Target, an Enterococcus HTH LytTR-type domain-containing protein: MRIKLFQEDALEEDRTEIYYREMTEQIEKVRQLLEDSVPQLFGLEDGEQVLLSLEEIFYIDTVDKKTFAYLRKQVYQIQGSLTFLESALSKHGFCRISKANIVNIQQIERVKSEANMRLKVVLNNQEELVISRYYRKIFQNYLKKVRGILHD

Starting binder, a 118-residue nanobody: QVQLQESGGGLVQAGGSLRLSCTTSGFTSRLGLASWFRQAPGEEREFVGRISVKPGVTRYADSVKGRFTISRDNAKNTFYLQMNSLKTEDTAVYYCAAVGSRSDEEYWGQGTQVTVSS

In silico complex, binder last:
Amino acid sequence: MRIKLFQEDALEEDRTEIYYREMTEQIEKVRQLLEDSVPQLFGLEDGEQVLLSLEEIFYIDTVDKKTFAYLRKQVYQIQGSLTFLESALSKHGFCRISKANIVNIQQIERVKSEANMRLKVVLNNQEELVISRYYRKIFQNYLKKVRGILHD
Amino acid sequence: QVQLQESGGGLVQAGGSLRLSCTTSGFTSRLGLASWFRQAPGEEREFVGRISVKPGVTRYADSVKGRFTISRDNAKNTFYLQMNSLKTEDTAVYYCAAVGSRSDEEYWGQGTQVTVSS
């Protein structure tokens, strides 16, 4: 792979163009690295939108058909269903763990076994979430997938 | 100086009710979150629930959901834990904790004993 870098001070933003003859594993890995954009998630505060840092979110839930993101200092109402957010945030460490909850795995301090084959998740802010029986395998598979990506 | 003070603990029979109060003072900014935790003898501290000041959303541990309710006084800076249908396993020292909206520091009260007898 031949690489040329050009500095152009007049650019409004950096850009990358990849020319290839055939799609290879190497090209696919480079494309995935460059396309891993962080979705913009906005919270509502007094009618104004606030851009949220995904790494600061502990978990997302639904209460009375409204969706909320839970941070250390504040809770924000956010847009989107849990189904949409599960898909949109899955590459950023967010995993659905029940009908009502999505957790940021980077905020998990520990996981404990519970009765009825459930798991208790303790977060870095000491809040607790329950992984329901139905979502237990989904959560375990998600952790394997993330671990496999980091090891590769 | 930021201070949190719990009150309202005591002895109650199983199936009974208690209401705990957490009075806060000394915050220089709007209060962001308030939480309740509990600790039984020989056990780790356990999350009970929390309330945000805006938008006023509550969350509870599964062990207390449907029995406990957190609310806020309209006068601000006072939070309540209404405990209904109490069980002997609810016996613990209950702590309130709070975070200001512009502070990274979490503040804790001294705790109030709740004892549920059979």
């Amino acid at each position: 792979m031949r690489i040329k870098l050009f500095q152009e001070d007049a650019l409004e933003e950096d850009r990358t163009e990849i020319y290839y003859r055939e799609m290879t594993e190497q090209i696919e890995k480079v494309r995935q690295l460059l396309e891993d954009s962080v979705p913009q998630l906005f919270g509502l505060e007094d009618g104004e939108q606030v851009l949220l840092s995904l790494e600061e979110i502990f978990y997302i839930d639904t209460v009375d058909k409204k969706t909320f993101a839970y941070l250390r200092k504040q809770v924000y109402q956010i847009q989107g269903s849990l189904t949409f957010l599960e898909s949109a945030l899955s590459k950023h460490g967010f995993c659905r763990i029940s009908k009502a909850n999505i957790v940021n795995i980077q905020q998990i301090e520990r996981v404990k076994s519970e009765a009825n084959m459930r798991l208790k998740v303790v977060l870095n802010n000491q809040e607790e979430l329950v992984i329901s029986r139905y979502y237990r395998k989904i959560f375990q598979n998600y952790l394997k997938k993330v671990r496999g990506i980091l090891h590769d | 100086q930021v201070q949190l003070q719990e009150s309202g603990g005591g002895l109650v029979q199983a199936g009974g009710s208690l209401r705990l109060s957490c009075t806060t003072s000394g915050f220089t900014s709007r209060l962001g979150l308030a939480s309740w935790f509990r600790q039984a003898p020989g056990e780790e501290r356990e999350f009970v629930g929390r309330i945000s000041v805006k938008p006023g959303v509550t969350r509870y541990a599964d062990s207390v959901k449907g029995r406990f309710t957190i609310s806020r006084d309209n006068a601000k800076n006072t939070f309540y834990l209404q405990m209904n249908s109490l069980k002997t396993e609810d016996t613990a020292v209950y702590y309130c904790a709070a975070v200001g909206s512009r502070s990274d520091e979490e503040y804790w009260g001294q705790g109030t004993q709740v004892t549920v007898s059979s």

The target site lies mostly on strands. It includes a hydrophobic patch (Val63, Phe68, Tyr70, Val75), Tyr59, the acidic pairs Glu45/Asp46 and Glu127/Glu128, and a loop carrying Lys73 and Gln74. The nanobody meets it with its three binding loops (CDR1 to CDR3) and its framework.

Every structure and binding outcome here comes from computation rather than experiment. Numbering is sequential along each chain and follows no antibody scheme. Each mutant is made from, and compared with, the best design so far.

## Mutant 1

What is the predicted binding consequence of G32T with S101R?

Result: Improvement. In CDR1, Gly32 only grazes target Lys73, whereas Thr32 hydrogen-bonds to its backbone. In CDR3, Ser101 also grazes Lys73, but the long, positive Arg101 forms a salt bridge with target Glu45, displacing binder Arg30 as its partner. The backbones of binder Gly100 and Arg102 gain hydrogen bonds to Lys73, while binder Asp104 loses its salt bridge there. Either swap may be responsible, and both carry forward.

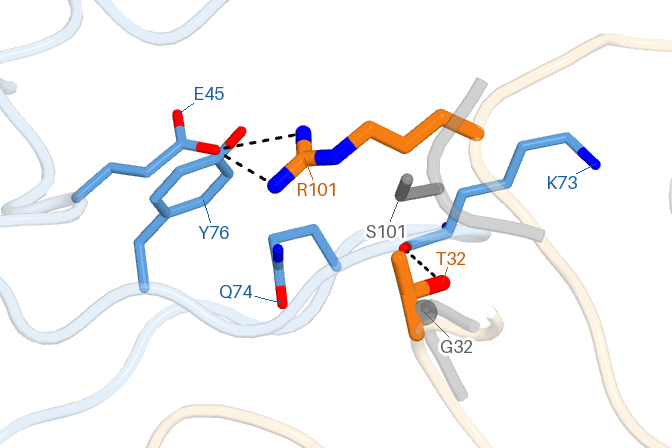
S101R and G32T near target Glu45 and Lys73, with old side chains gray, new ones orange and target residues blue. In every panel, a dashed line is a polar contact in that particular model; the description keeps to bonds found in a majority of the models.

## Mutant 2

Does R59M with R101H improve predicted binding?

Result: No, it makes it worse. Arg59 in CDR2 rests against target Tyr59 and hydrogen-bonds to it and to the target's Glu128 backbone. Methionine lacks those donors and hardly reaches either. Binder His101, shorter and mostly neutral, loses the bridge to target Glu45, and CDR3 backbone bonds to target Lys73 disappear. Neither swap is kept.

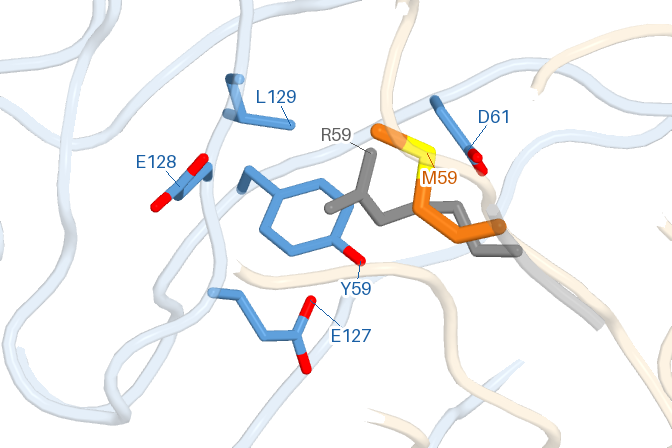
R59M beside target Tyr59, Glu128 and Leu129.

## Mutant 3

Is P55Y with G100S likely to hurt the modelled interaction?

Result: No, it stays about the same. In CDR2, Pro55 touches target Val75; the larger Tyr55 also reaches target Phe68 and Gln77 and hydrogen-bonds to the Leu44 backbone. In CDR3, positions 100 and 102 lose their backbone bonds to target Lys73, while Ser103 and Asp104 engage it instead. Gains and losses may cancel, and neither swap is kept.

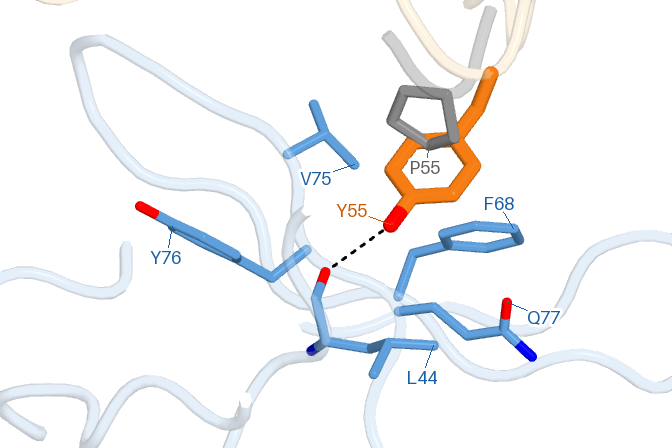
P55Y with target Leu44, Phe68, Val75 and Gln77.

## Mutant 4

What verdict describes the predicted effect of S52R with R101K on binding?

Result: Decline, and a large one. No reliable bound arrangement emerges, so the swaps are dropped. Ser52 in CDR2 sits against target Val75, where a long, charged arginine probably fits badly. Binder Lys101 preserves the charge that pairs with target Glu45, but could still contribute to the loss.

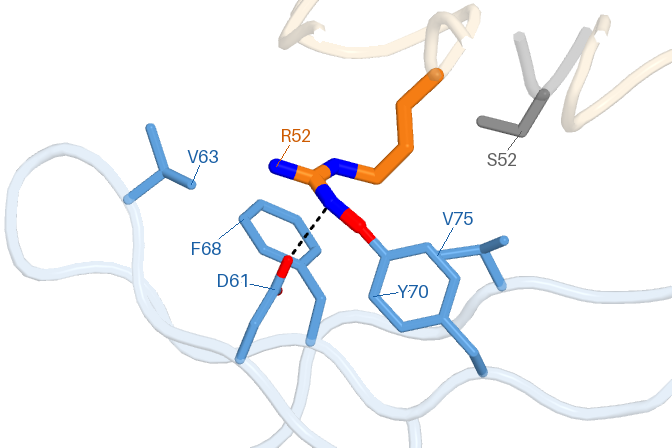
S52R near target Phe68, Tyr70 and Val75.

## Mutant 5

Do S52N and R59W improve predicted binding?

Result: No, they make it far worse. The binder cannot be placed with confidence, and both swaps are discarded. Binder Asn52 would bring a polar amide against target Val75, while a rigid Trp59 probably cannot reproduce arginine's hydrogen bonds to target Tyr59 and Glu128.

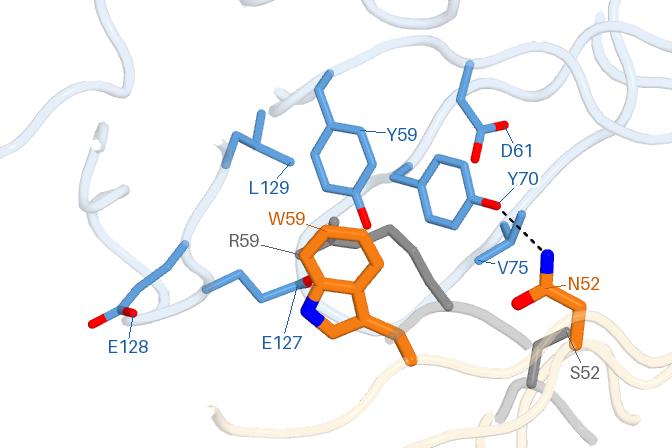
R59W and S52N with target Tyr59, Val75 and Glu128.

## Mutant 6

Would L33S with P55W be expected to hurt the interaction?

Result: Yes, predicted binding is far worse. The complex is too uncertain to show new contacts. Leu33 in CDR1 lies against target Lys73, and serine would remove most of that nonpolar surface. Binder Trp55 replaces a compact proline beside target Val75 and might disturb CDR2. Neither swap is kept.

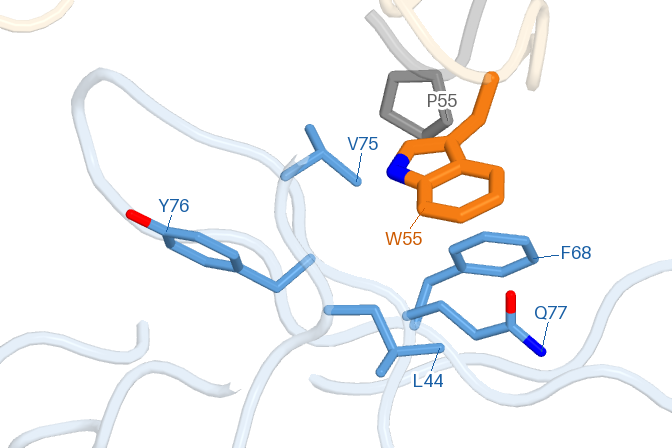
P55W near target Phe68, Val75 and Gln77.

## Mutant 7

What follows for predicted binding from S52L, V57L and R101V?

Result: Decline, by a wide margin. With no dependable complex, only the old contacts offer clues. Ser52 and Val57 in CDR2 meet target Val75 and Phe68 respectively; leucine suits that chemistry but may have an awkward size or shape. Binder Val101 cannot form arginine's salt bridge with target Glu45. All are dropped.

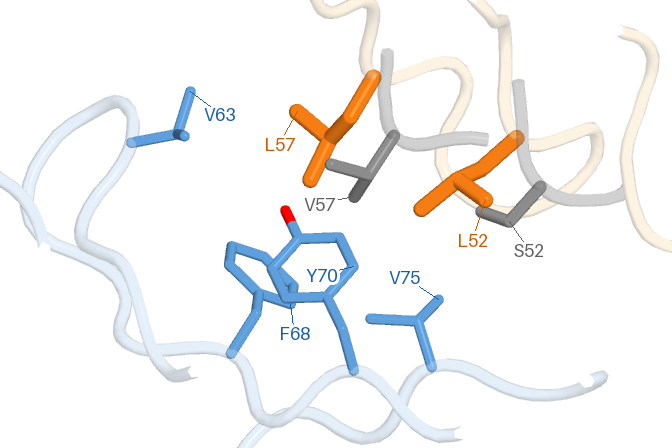
V57L and S52L beside target Val63, Phe68, Tyr70 and Val75.

## Mutant 8

Does R59P with R101K improve computed binding?

Result: No, it makes it far worse. The binder finds no convincing placement, and the swaps are discarded. Binder Pro59 cannot donate arginine's hydrogen bonds to target Tyr59 and Glu128, and may distort its own backbone. Binder Lys101 again accompanies another swap, so its effect at target Glu45 remains unknown.

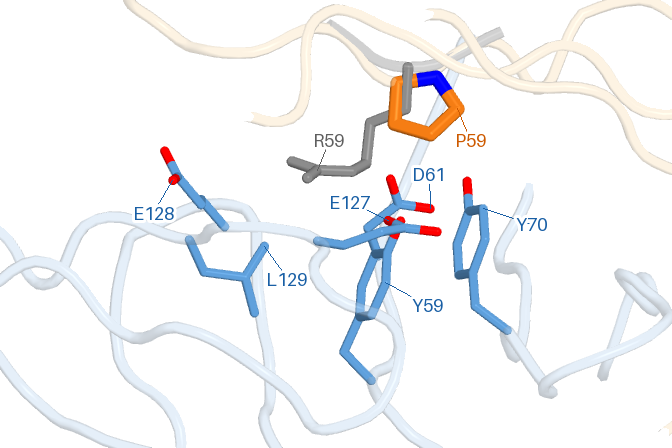
R59P laid onto the earlier design's pose, near target Tyr59 and Glu128.

## Mutant 9

Are T32W, R101T and R102E likely to hurt the modelled interaction?

Result: Yes, severely. No trustworthy complex is predicted, and none is kept. The swaps replace binder Thr32 and Arg102, both hydrogen-bonded to target Lys73, and Arg101, the partner of target Glu45. Tryptophan may crowd the target loop, while a more negative CDR3 may be repelled by Glu45.

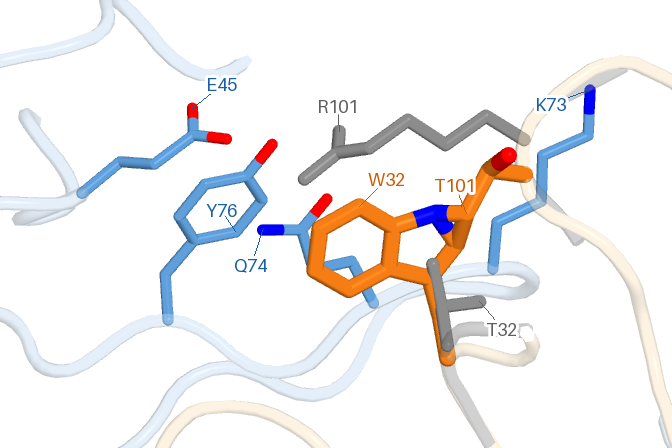
T32W and R101T with target Glu45, Lys73 and Gln74.

## Mutant 10

Which word sums up the predicted binding effect of R50K, R59E and V99W?

Result: Decline, a steep one. The bound geometry is unresolved, and all are dropped. Arg50 in CDR2 links target Tyr59, Tyr70 and Glu127, a network lysine may not sustain. Binder Glu59 would put negative charge near target Glu127 and Glu128, and Trp99 in CDR3 adds bulk where valine meets target Lys73.

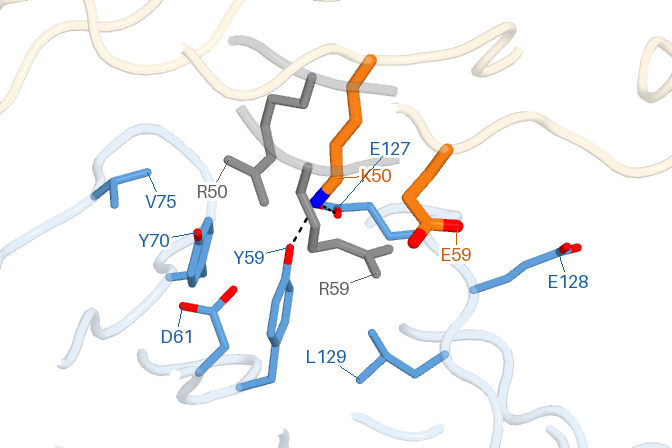
R50K and R59E near target Tyr59, Tyr70, Glu127 and Glu128.

## Mutant 11

Does V57I with D104E improve predicted binding?

Result: Yes. Binder Ile57 keeps valine's contact with target Phe68 and, being a carbon longer, also reaches Val63. Position 104 in CDR3 makes no lasting contact with either side chain. Binder Arg30 gains salt bridges to target Glu45 and Asp46, while binder Gly100 and Arg102 lose backbone bonds to target Lys73. Fuller hydrophobic packing is a plausible cause, though not an isolated one. Both swaps carry forward.

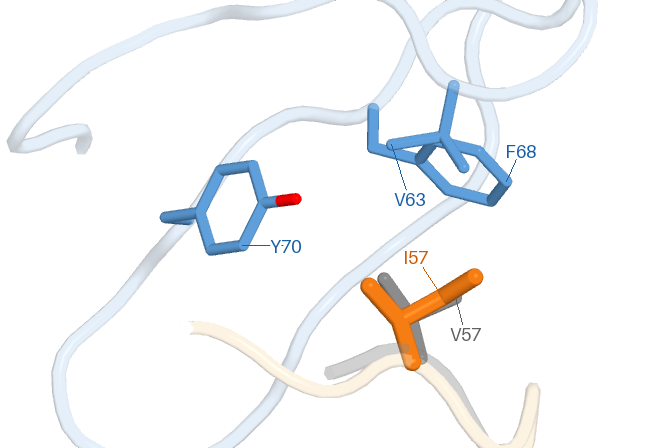
V57I beside target Val63, Phe68 and Tyr70.

## Mutant 12

Is L33F with P55Y likely to hurt the modelled interaction?

Result: Yes, it hurts it. Binder Phe33 retains leucine's contacts with target Lys73 and Gln74 and adds Tyr70 and Val75. Binder Tyr55, like proline, touches target Phe68 and Val75. However, binder Arg30 loses its salt bridges and Thr32 leaves target Gln74, suggesting that the added bulk shifts CDR1. Neither swap is kept.

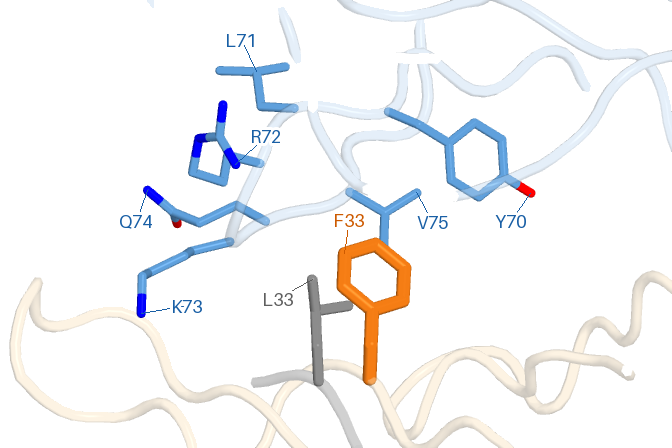
L33F with target Tyr70, Lys73, Gln74 and Val75.

## Mutant 13

What is the computed binding consequence of G100D with R101N?

Result: Decline. Binder Asp100, like glycine, only brushes target Lys73, despite its complementary charge. The short, neutral Asn101 loses the bridge to target Glu45. Binder Arg30 also loses its bridges, and Arg59 its hydrogen bond to target Tyr59. Poorer charge pairing is a likely explanation, and both swaps are dropped.

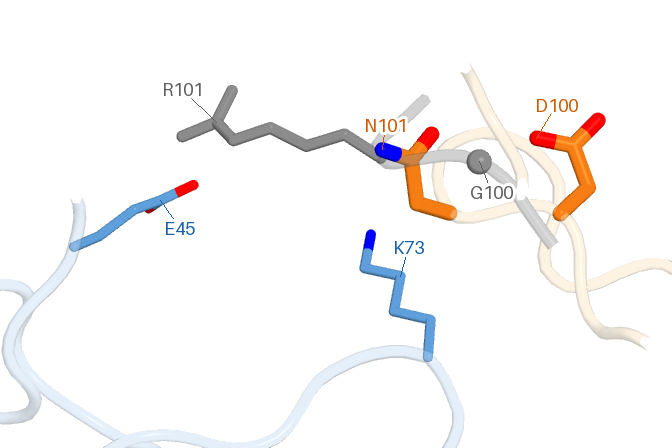
R101N and G100D near target Glu45 and Lys73.

## Mutant 14

Do T32D, R50A and I57L improve predicted binding?

Result: No, they make it far worse. Binder Asp32 loses threonine's hydrogen bond to the target's Lys73 backbone. Ala50 is too short and nonpolar to keep arginine's contacts with target Tyr59, Tyr70 and Glu127. Leu57, branched differently from isoleucine, holds target Phe68 but misses Val63. New contacts from binder Arg59 and Glu106 apparently cannot compensate, and no swap is kept.

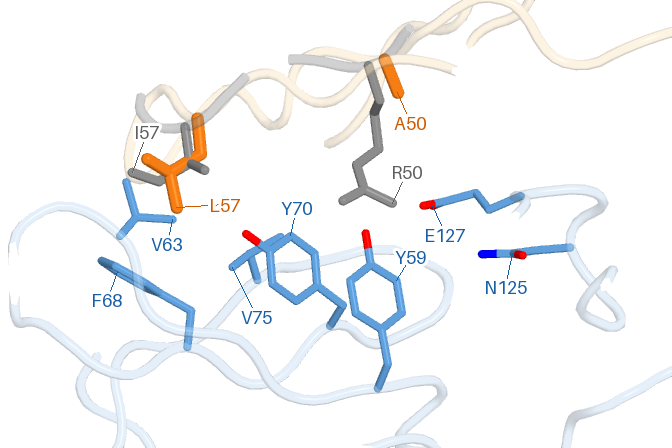
I57L and R50A with target Tyr59, Val63, Phe68, Tyr70 and Glu127.

## Mutant 15

Would S52A, K54R and P55Y be expected to hurt the interaction?

Result: No, predicted binding stays about the same. Each CDR2 swap preserves its predecessor's role: the small Ala52 touches target Val75, the positive Arg54 pairs with target Asp46, and Tyr55 covers target Phe68 and Val75. Elsewhere, binder Arg59 gains packing against target Leu129 but loses its hydrogen bond to Tyr59. The best design so far is unchanged.

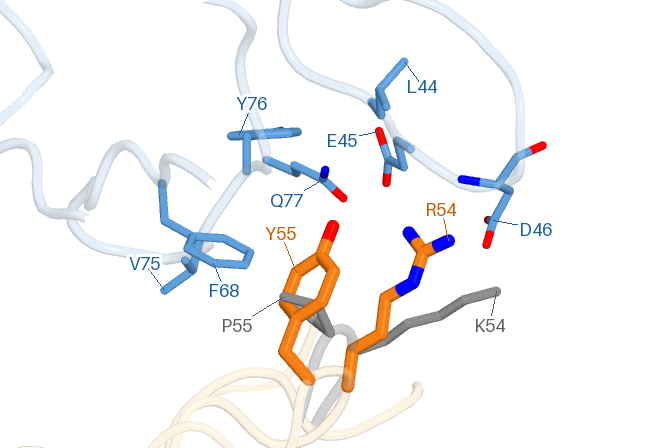
P55Y and K54R near target Asp46, Phe68 and Val75.

## Mutant 16

What verdict describes the predicted effect of L33I, S52R and S103D on binding?

Result: Decline, and a large one. No credible complex emerges, and all are discarded. Binder Arg52 is again a suspect beside target Val75. Yet binder Leu33 and the Ser103 backbone both engage target Lys73, so altered branching or added charge there could also matter.

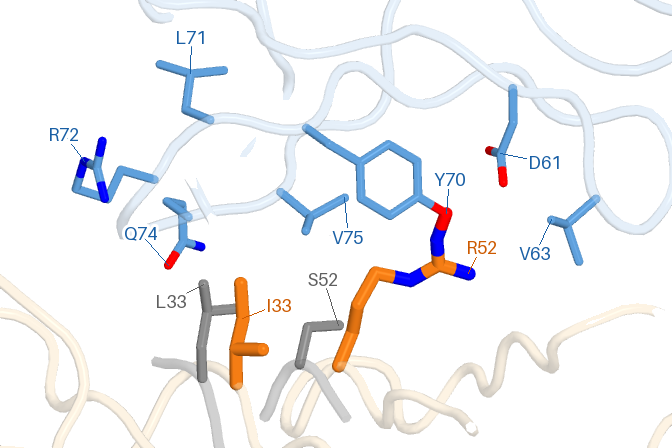
L33I and S52R with target Tyr70, Gln74 and Val75.

## Mutant 17

Do R30S, S52V and P55Y improve predicted binding?

Result: Yes. Binder Val52 replaces serine's contact with target Val75 by a fully nonpolar one. Tyr55 touches target Phe68 but leaves Val75, and binder Arg59 gains a hydrogen bond to target Asn101. Ser30 in CDR1 gives up the bridges to target Glu45 and Asp46, which appear dispensable here. Since earlier P55Y mutants bring no gain, Val52 is a plausible contributor, though the swaps are not separated. All carry forward.

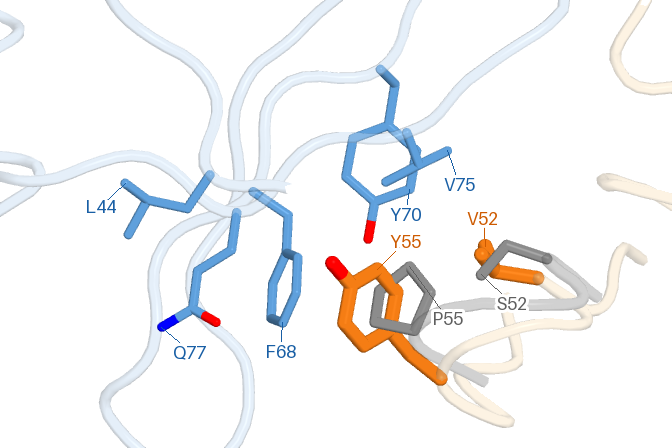
P55Y and S52V beside target Phe68, Tyr70 and Val75.

## Mutant 18

Is V52T with S103G likely to hurt the modelled interaction?

Result: Yes, greatly. The contacts do not explain it: binder Thr52 still meets target Val75, Gly103 keeps the backbone bond to target Lys73, and binder Tyr55 even gains contact with Val75. A hydroxyl in place of valine's methyl, or a more flexible CDR3, might be costly. Neither swap is kept.

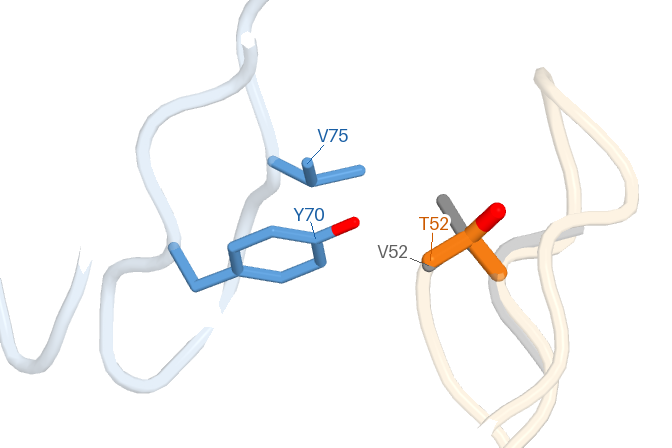
V52T near target Tyr70 and Val75.

## What the predictions favor

Mutant 17 is the best design overall, with a confidently modelled interface and far better predicted binding than the start. It carries R30S, G32T, S52V, P55Y, V57I, S101R and D104E.

Final sequence: QVQLQESGGGLVQAGGSLRLSCTTSGFTSSLTLASWFRQAPGEEREFVGRIVVKYGITRYADSVKGRFTISRDNAKNTFYLQMNSLKTEDTAVYYCAAVGRRSEEEYWGQGTQVTVSS

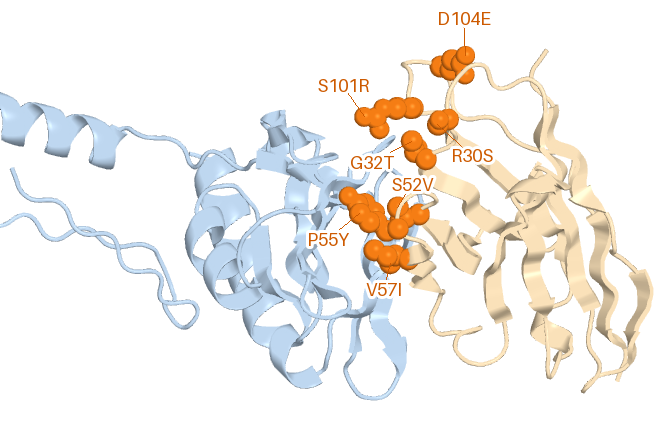
The whole final complex, with the target pale blue, the binder pale orange and side chains that differ from the start as orange spheres.

Because swaps always come in groups, individual preferences are inferences. Against the target's hydrophobic patch, the predictions favor closely fitted CDR2 side chains: a small, nonpolar Val52 for target Val75, and Ile57 for target Val63 and Phe68. Binder position 55 accepts proline or tyrosine.

Around that patch, they favor positive charge: binder Arg50 for target Glu127, Arg101 for target Glu45, and lysine or arginine at 54 for target Asp46. Binder Arg59 supplies hydrogen bonds to target Tyr59 and Asn101.

Target Lys73 is held by hydrogen bonds from binder Thr32 and the Ser103 backbone, and by the aliphatic Leu33 and Val99. In the unvaried framework, Phe37 and Phe47 cover the target's Gln126 to Glu128 stretch, while Glu44 and Asp62 pair with target Arg110 and Arg118.

The predictions argue against replacing binder arginines 50, 59 and 101, putting anything larger than valine at 52, or using leucine at 57. Mutants with aromatic bulk at 32 or 33, or added negative charge in CDR3, also fare poorly, as does the seemingly mild pairing of Thr52 with Gly103.